Client: The target is a GAF domain-containing protein from Salinisphaera orenii, possibly just one domain of it.
Target sequence: MDEVLEQLATAVESDDLEALVRPFLSILERVSGLESTYMTRIDTDRGIQDILFARNSGDLTVAEGLTVPWGDTLCKRALEDDVTWATDVPTRWGDSAAAGELGLVTYVNEPVTIGDDRVYGTCAARARRGCRKRPTRAA
Starting nanobody, numbered sequentially along the chain: EVQLVESGGGLVQTGGSLRLSCTASGSILRFKDMGWYRQVPGTQYELVAGILDYFFIKYEDSVKGRFTISRDNAKNTLYLQMNSLKPEDTGMYYCAGRKPGRSELSWGQGTQVTVSS

Predicted structure:
């Protein structure tokens, strides 16, 4: 993880964040086995997030290229609860109607700072759809 | 109170297409979760397609690959593109949304989809 974060910081300085992030999301999917991996940019002062890049390999889909509210999202819950890796989403966030309707079972969140003061979230999620190898790497 | 108004239903032949629209009377992003529901026997509703937690997209298995949900935030409209329609897709389709921090859905009036053989 630390090595990947250093590569991301270097890519931001080299003017092509997309070129690094998309291979990173592919690597993260292979390591984690989670069907949706994505990166967001978070502006906590304005309460918004940009869904910059997403990789979807299963039934769960994260829509790329959106700017949406930040509050009351699963990503914000993960940050507030200091959760980087949850395999117990139905128990942990049983009060989340969205998590329930999505069938979410696993949620991974790793906040990072890239290049400046901006907070980025690297997230991965899986809904119920059968057994897959669980990742050994965590944030 | 934000109102949701559906349109675009109708009669179509098997294999045809329809596009449902759901227009919100205010900002559609006041809803954290939005989706299209259809009524199953016994008065229960099933989620056909949803945009949940603002950006997660989920489809019911029987419509995956044939239906596409989308949201136009500038027009405050949720869409359902329905392709390769089958008679079993016949039913009343409802737009519904859930505000942040709430468990209950706000429902539209529904629009009828009828697929003939």
């Amino acid at each position: 993880m630390d090595e990947v974060l250093e590569q991301l910081a270097t890519a931001v300085e080299s003017d092509d964040l997309e070129a690094l992030v998309r291979p990173f999301l592919s690597i993260l999917e292979r390591v984690s086995g989670l069907e949706s991996t994505y990166m967001t940019r978070i502006d906590t002062d304005r309460g918004i997030q940009d869904i910059l890049f997403a990789r979807n390999s299963g039934d769960l889909t994260v829509a790329e290229g959106l700017t949406v509210p930040w509050g009351d999202t699963l990503c914000k819950r993960a940050l507030e609860d200091d959760v980087t890796w949850a395999t117990d989403v139905p128990t942990r966030w049983g009060d989340s109607a969205a998590a329930g309707e999505l069938g979410l079972v696993t949620y991974v969140n790793e906040p990072v700072t890239i290049g400046d003061d901006r907070v980025y979230g690297t997230c991965a999620a899986r809904a119920r759809r059968g057994c897959r190898k669980r990742p050994t790497r965590a944030a | 109170e934000v109102q949701l108004v559906e349109s675009g239903g109708g009669l179509v032949q098997t294999g045809g297409s329809l596009r449902l629209s759901c227009t919100a009377s205010g900002s559609i992003l006041r809803f954290k979760d939005m989706g299209w529901y259809r009524q199953v026997p016994g008065t229960q509703y099933e989620l056909v397609a949803g945009i949940l937690d603002y950006f997660f997209i989920k489809y019911e298995d029987s419509v995956k690959g044939r239906f596409t949900i989308s949201r136009d935030n500038a027009k405050n409209t949720l869409y359902l593109q329905m392709n390769s329609l089958k008679p079993e897709d016949t039913g009343m389709y409802y737009c519904a949304g859930r505000k942040p921090g709430r468990s209950e859905l706000s429902w539209g009036q529904g629009t009828q989809v009828t697929v003939s053989s």
What is the site like?

Consultant: It combines hydrophobic target residues, including Tyr38, Val62, Val68 and Leu102, with acidic ones such as loop residue Asp72 and helix residue Glu101. All structures and binding changes here are computed, not measured.

Client: The first trial changes binder aspartate 33 to valine in CDR1, where it grazes target Ala98. Should I expect that to boost binding?

Consultant: No, expect a plain decline. Valine only brushes target Ala97, while binder Tyr37 and Asp53 lose hydrogen bonds to target Glu101 and Leu74. The aspartate may help position its neighbours.

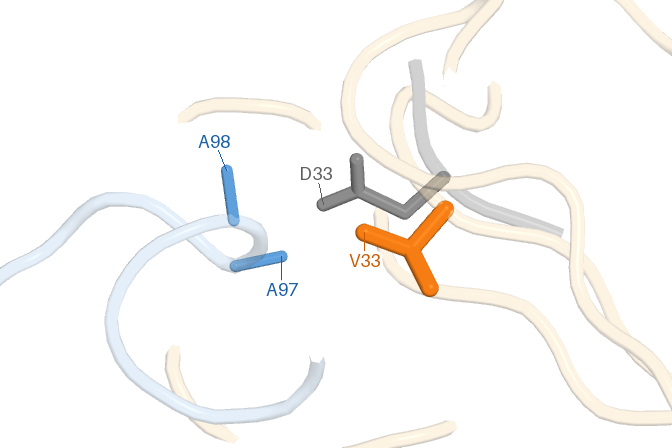
Aspartate 33 to valine near target Ala97 and Ala98, with the old side chain gray, the new orange and target residues blue. The close-ups each come from a single predicted structure, whose polar contacts are dashed; a bond that most other predictions lack is treated as absent in the text.

Client: Would mutating that same lightly touching aspartate 33 to arginine hurt the binder's grip?

Consultant: Yes, predicted binding weakens greatly, and no reliable pose emerges. With valine also losing, the position seems to favor its small acid.

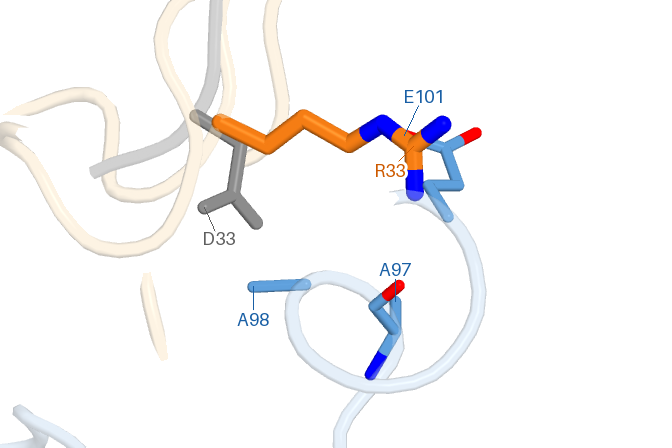
Aspartate 33 to arginine, overlaid on the earlier pose near target Ala97, Ala98 and Glu101.

Client: In CDR3, the backbone of binder Gly101 hydrogen-bonds to target Asp72. Hypothetically, would glycine 101 to histidine make binding worse or better?

Consultant: Neither, by prediction. Histidine keeps the bond and rests against Asp72, apparently adding little.

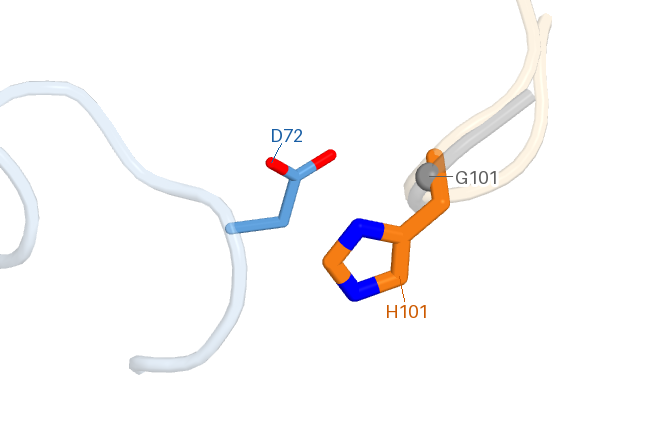
Glycine 101 to histidine beside target Asp72.

Client: Binder Tyr54 in CDR2 lies against target Val68, Pro69 and Thr73, and Pro100 in CDR3 against Asp72. Does tyrosine 54 to methionine with proline 100 to lysine enhance affinity over the incumbent?

Consultant: No, predicted affinity is diminished. Methionine keeps tyrosine's partners, but lysine only skims Pro69 and Asp72, and binder Gly101 loses its hydrogen bond. Removing proline may loosen CDR3, though either mutation could be responsible.

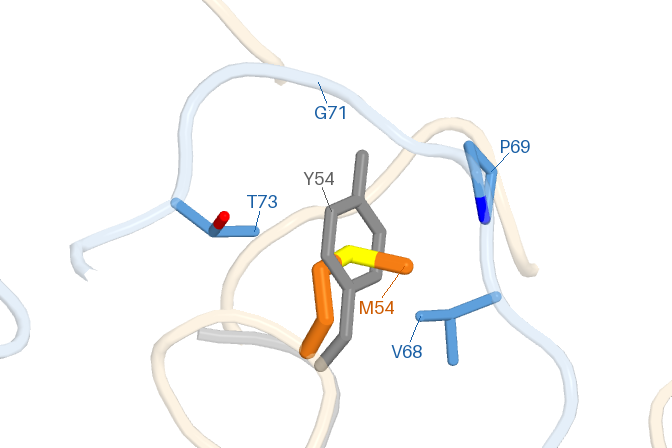
Tyrosine 54 to methionine near target Val68, Pro69, Gly71 and Thr73.

Client: Predict the consequence of tyrosine 54 to glycine alone, at those same three target contacts.

Consultant: Probably stronger engagement, so this becomes the incumbent. Glycine hardly reaches them, but binder Leu29 now meets target Val68, Lys32 meets Thr73, and Phe55 meets Gln49. Some contacts elsewhere lapse, yet removing the ring may let the loops settle closer.

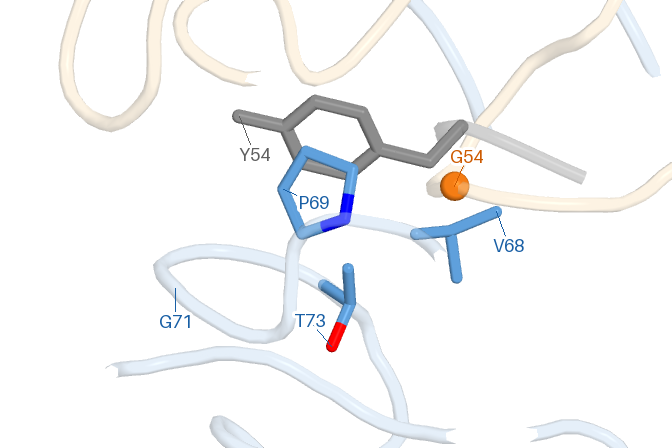
Tyrosine 54 to glycine near target Val68, Pro69, Gly71 and Thr73.

Client: Binder Lys58 in CDR2 now touches target Leu102 and hydrogen-bonds to the backbones of Glu101 and Cys131. Should I expect lysine 58 to arginine to boost binding?

Consultant: Yes, a boost is likely, and it carries forward. Arginine lies against target Leu102 and Arg132. Its broad, flat end may pack better, but the contacts don't readily explain the gain: those hydrogen bonds go, like charges approach, and binder Glu60 loses its salt bridge to Arg132.

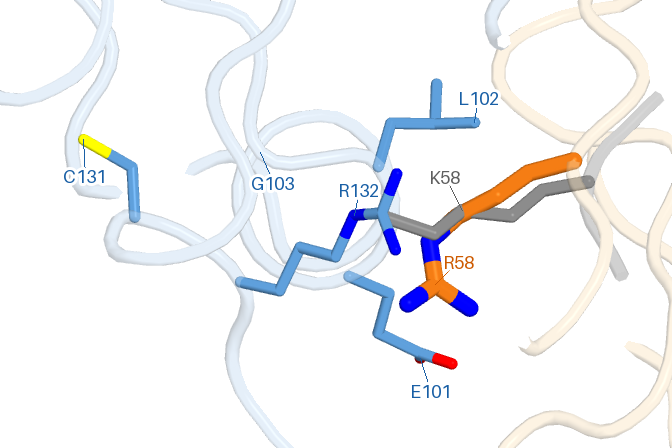
Lysine 58 to arginine among target Glu101, Leu102, Cys131 and Arg132.

Client: Binder Leu52 in CDR2 contacts target Leu102, and Gly101 bonds to Asp72. Would leucine 52 to glycine with glycine 101 to phenylalanine hurt the grip?

Consultant: Yes, the predicted loss is large, with no dependable pose. Stripping a hydrophobic contact or crowding CDR3 could each be the cause.

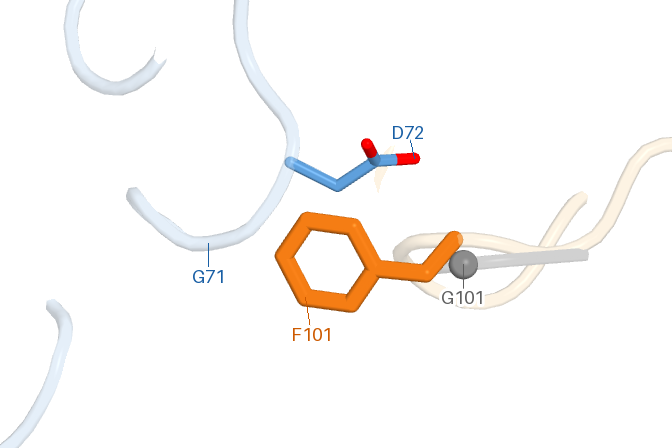
Glycine 101 to phenylalanine, overlaid on the earlier pose near target Gly71 and Asp72.

Client: Binder Leu29 in CDR1 rests on target Val68. Would leucine 29 to serine make binding worse or better?

Consultant: Better, as modelled, giving a new incumbent. Serine just brushes target Pro69, and binder Asn73 loses a hydrogen bond to Thr67. Contacts don't account for the gain; a small polar residue may simply suit this edge.

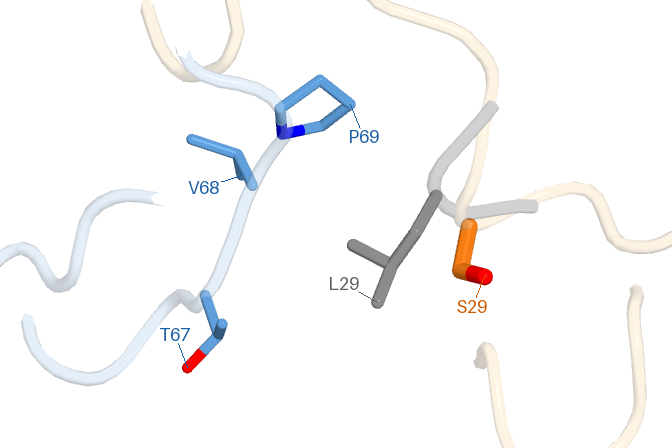
Leucine 29 to serine near target Thr67, Val68 and Pro69.

Client: From that faint Pro69 contact, does serine 29 to aspartate enhance affinity?

Consultant: No, predicted affinity is comparable, so serine stays. Aspartate is equally remote, which probably explains why its charge is tolerated.

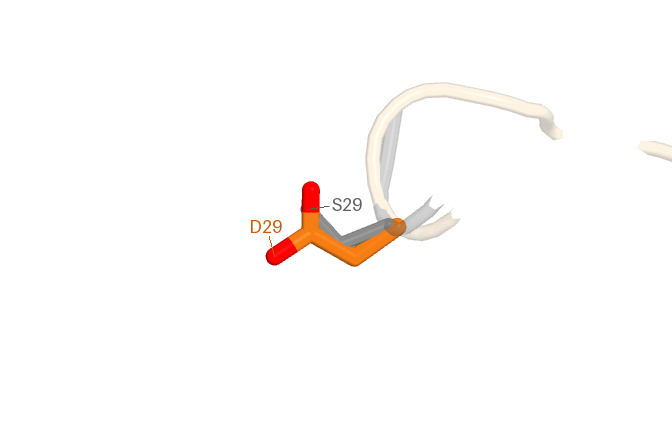
Serine 29 to aspartate, with no target residue close enough to draw.

Client: Binder Arg98 in CDR3 touches target Ala97 and forms a salt bridge with Glu101. Predict the consequence of arginine 98 to glutamate.

Consultant: Probably much weaker engagement, with no trustworthy pose. Acid facing acid presumably turns attraction into repulsion.

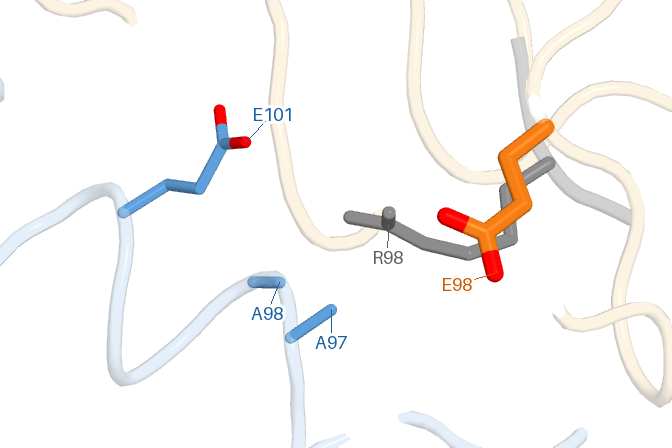
Arginine 98 to glutamate, overlaid on the earlier pose near target Ala97, Ala98 and Glu101.

Client: Binder Lys32 in CDR1 contacts target Thr73 and salt-bridges to Asp72, as Arg98 does to Glu101. Should I expect lysine 32 to methionine with arginine 98 to alanine to boost binding?

Consultant: No, expect a steep decline. The pose shifts, methionine meets target Pro69, and alanine scarcely reaches Ala97. Both salt bridges vanish, along with framework contacts to target Arg134 and Pro135. The previous trial makes Arg98 a suspect, but this one cannot divide the blame.

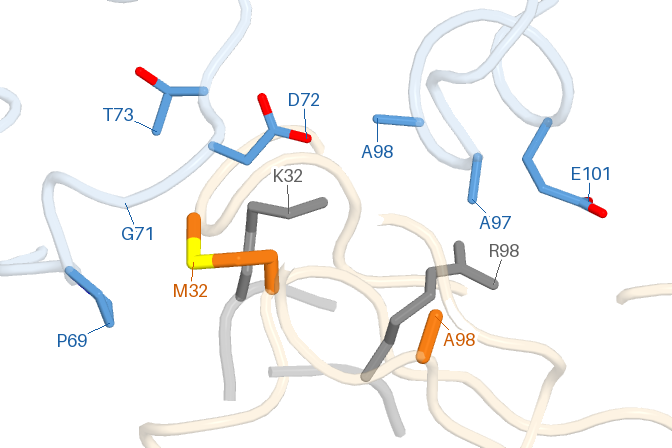
Lysine 32 to methionine and arginine 98 to alanine near target Pro69, Asp72, Ala97 and Glu101.

Client: Binder Gly54 grazes target Val68 and Thr73. Would glycine 54 to threonine hurt the grip?

Consultant: No, predicted binding holds steady, and glycine stays. Threonine sits against both, but binder Lys32 loses its salt bridge and its Thr73 contact, so gains and losses may cancel.

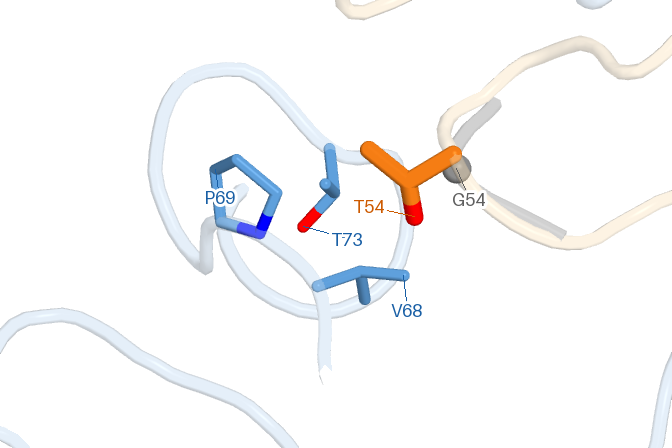
Glycine 54 to threonine near target Val68, Pro69 and Thr73.

Client: At that same spot, would glycine 54 to glutamate make binding worse or better?

Consultant: Far worse, by prediction, and no convincing pose forms. A long, charged side chain probably fits poorly against this largely nonpolar patch.

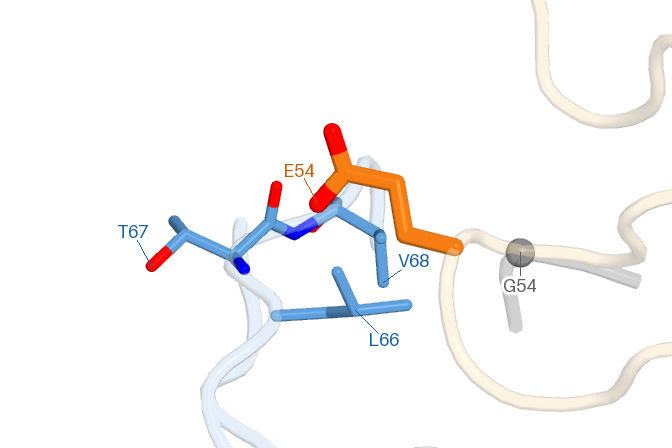
Glycine 54 to glutamate, overlaid on the earlier pose near target Leu66, Thr67 and Val68.

Client: Binder Gly101 still bonds to target Asp72. Does glycine 101 to serine enhance affinity?

Consultant: No, computed affinity is comparable, and glycine remains. Serine makes only a glancing contact and loses the bond, suggesting that it is dispensable.

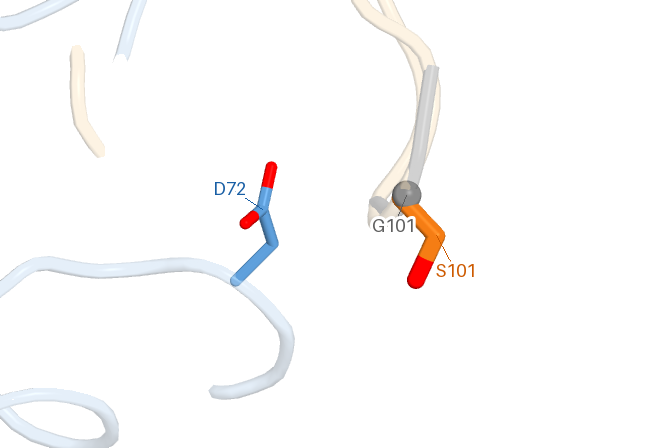
Glycine 101 to serine beside target Asp72.

Client: Binder Lys32 holds target Asp72 and Thr73, while Gly54 skims Val68 and Thr73. Predict the consequence of lysine 32 to glutamine with glycine 54 to serine.

Consultant: Probably stronger engagement, and both are kept. Glutamine lies against target Gly71 and Asp72, trading the salt bridge for a hydrogen bond to Asp72's backbone. Serine lightly touches Val68, Pro69 and Thr73, while binder residues 55 to 57 shed some packing. The new bond may help, but neither mutation earns sole credit.

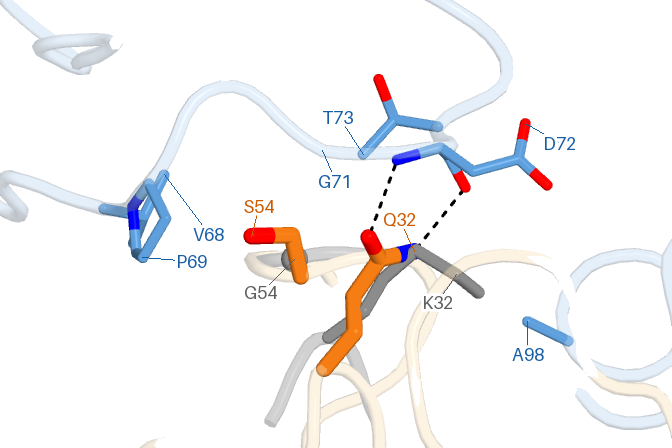
Lysine 32 to glutamine and glycine 54 to serine near target Val68, Pro69, Gly71, Asp72 and Thr73.

Client: Which design is best overall?

Consultant: That one, with Ser29, Gln32, Ser54 and Arg58. It is predicted to bind far better than the start, with a confidently modelled interface.
Final sequence: EVQLVESGGGLVQTGGSLRLSCTASGSISRFQDMGWYRQVPGTQYELVAGILDSFFIRYEDSVKGRFTISRDNAKNTLYLQMNSLKPEDTGMYYCAGRKPGRSELSWGQGTQVTVSS

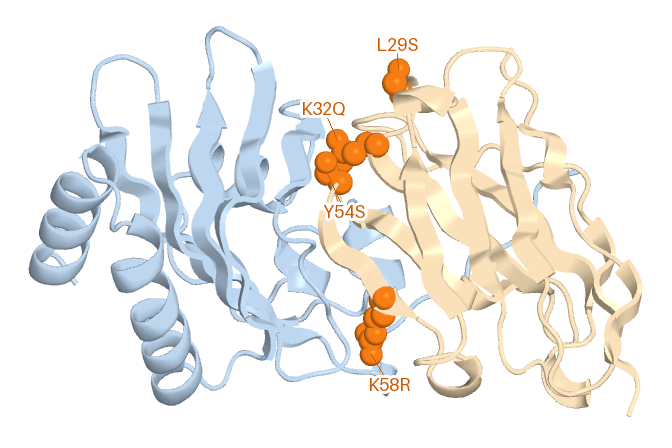
The final complex, target pale blue and binder pale orange, with side chains that differ from the start as orange spheres.

Client: What does this target want from a binder?

Consultant: The predictions favor a hydrophobic CDR2 core: binder Phe55 and Phe56 against target Tyr38 and Val62, and Leu52 against Leu102. Backbone hydrogen bonds join binder residues 55 and 57 to target Ala63 and Thr61, while framework Tyr45 and Trp107 meet the target's Pro135 to Arg137 stretch. These contacts appear in the model, though no trial isolates them.

They also favor binder Arg98 facing target Glu101, aspartate at binder position 33, arginine at 58, a small polar residue at 29, and a small neutral one at 54. Glutamine at 32 does well alongside Ser54, and binder position 101 accepts glycine, serine or histidine. Avoid glutamate at 54 or 98 and valine or arginine at 33, and be wary of removing Leu52 or Pro100, each changed only in a losing pair.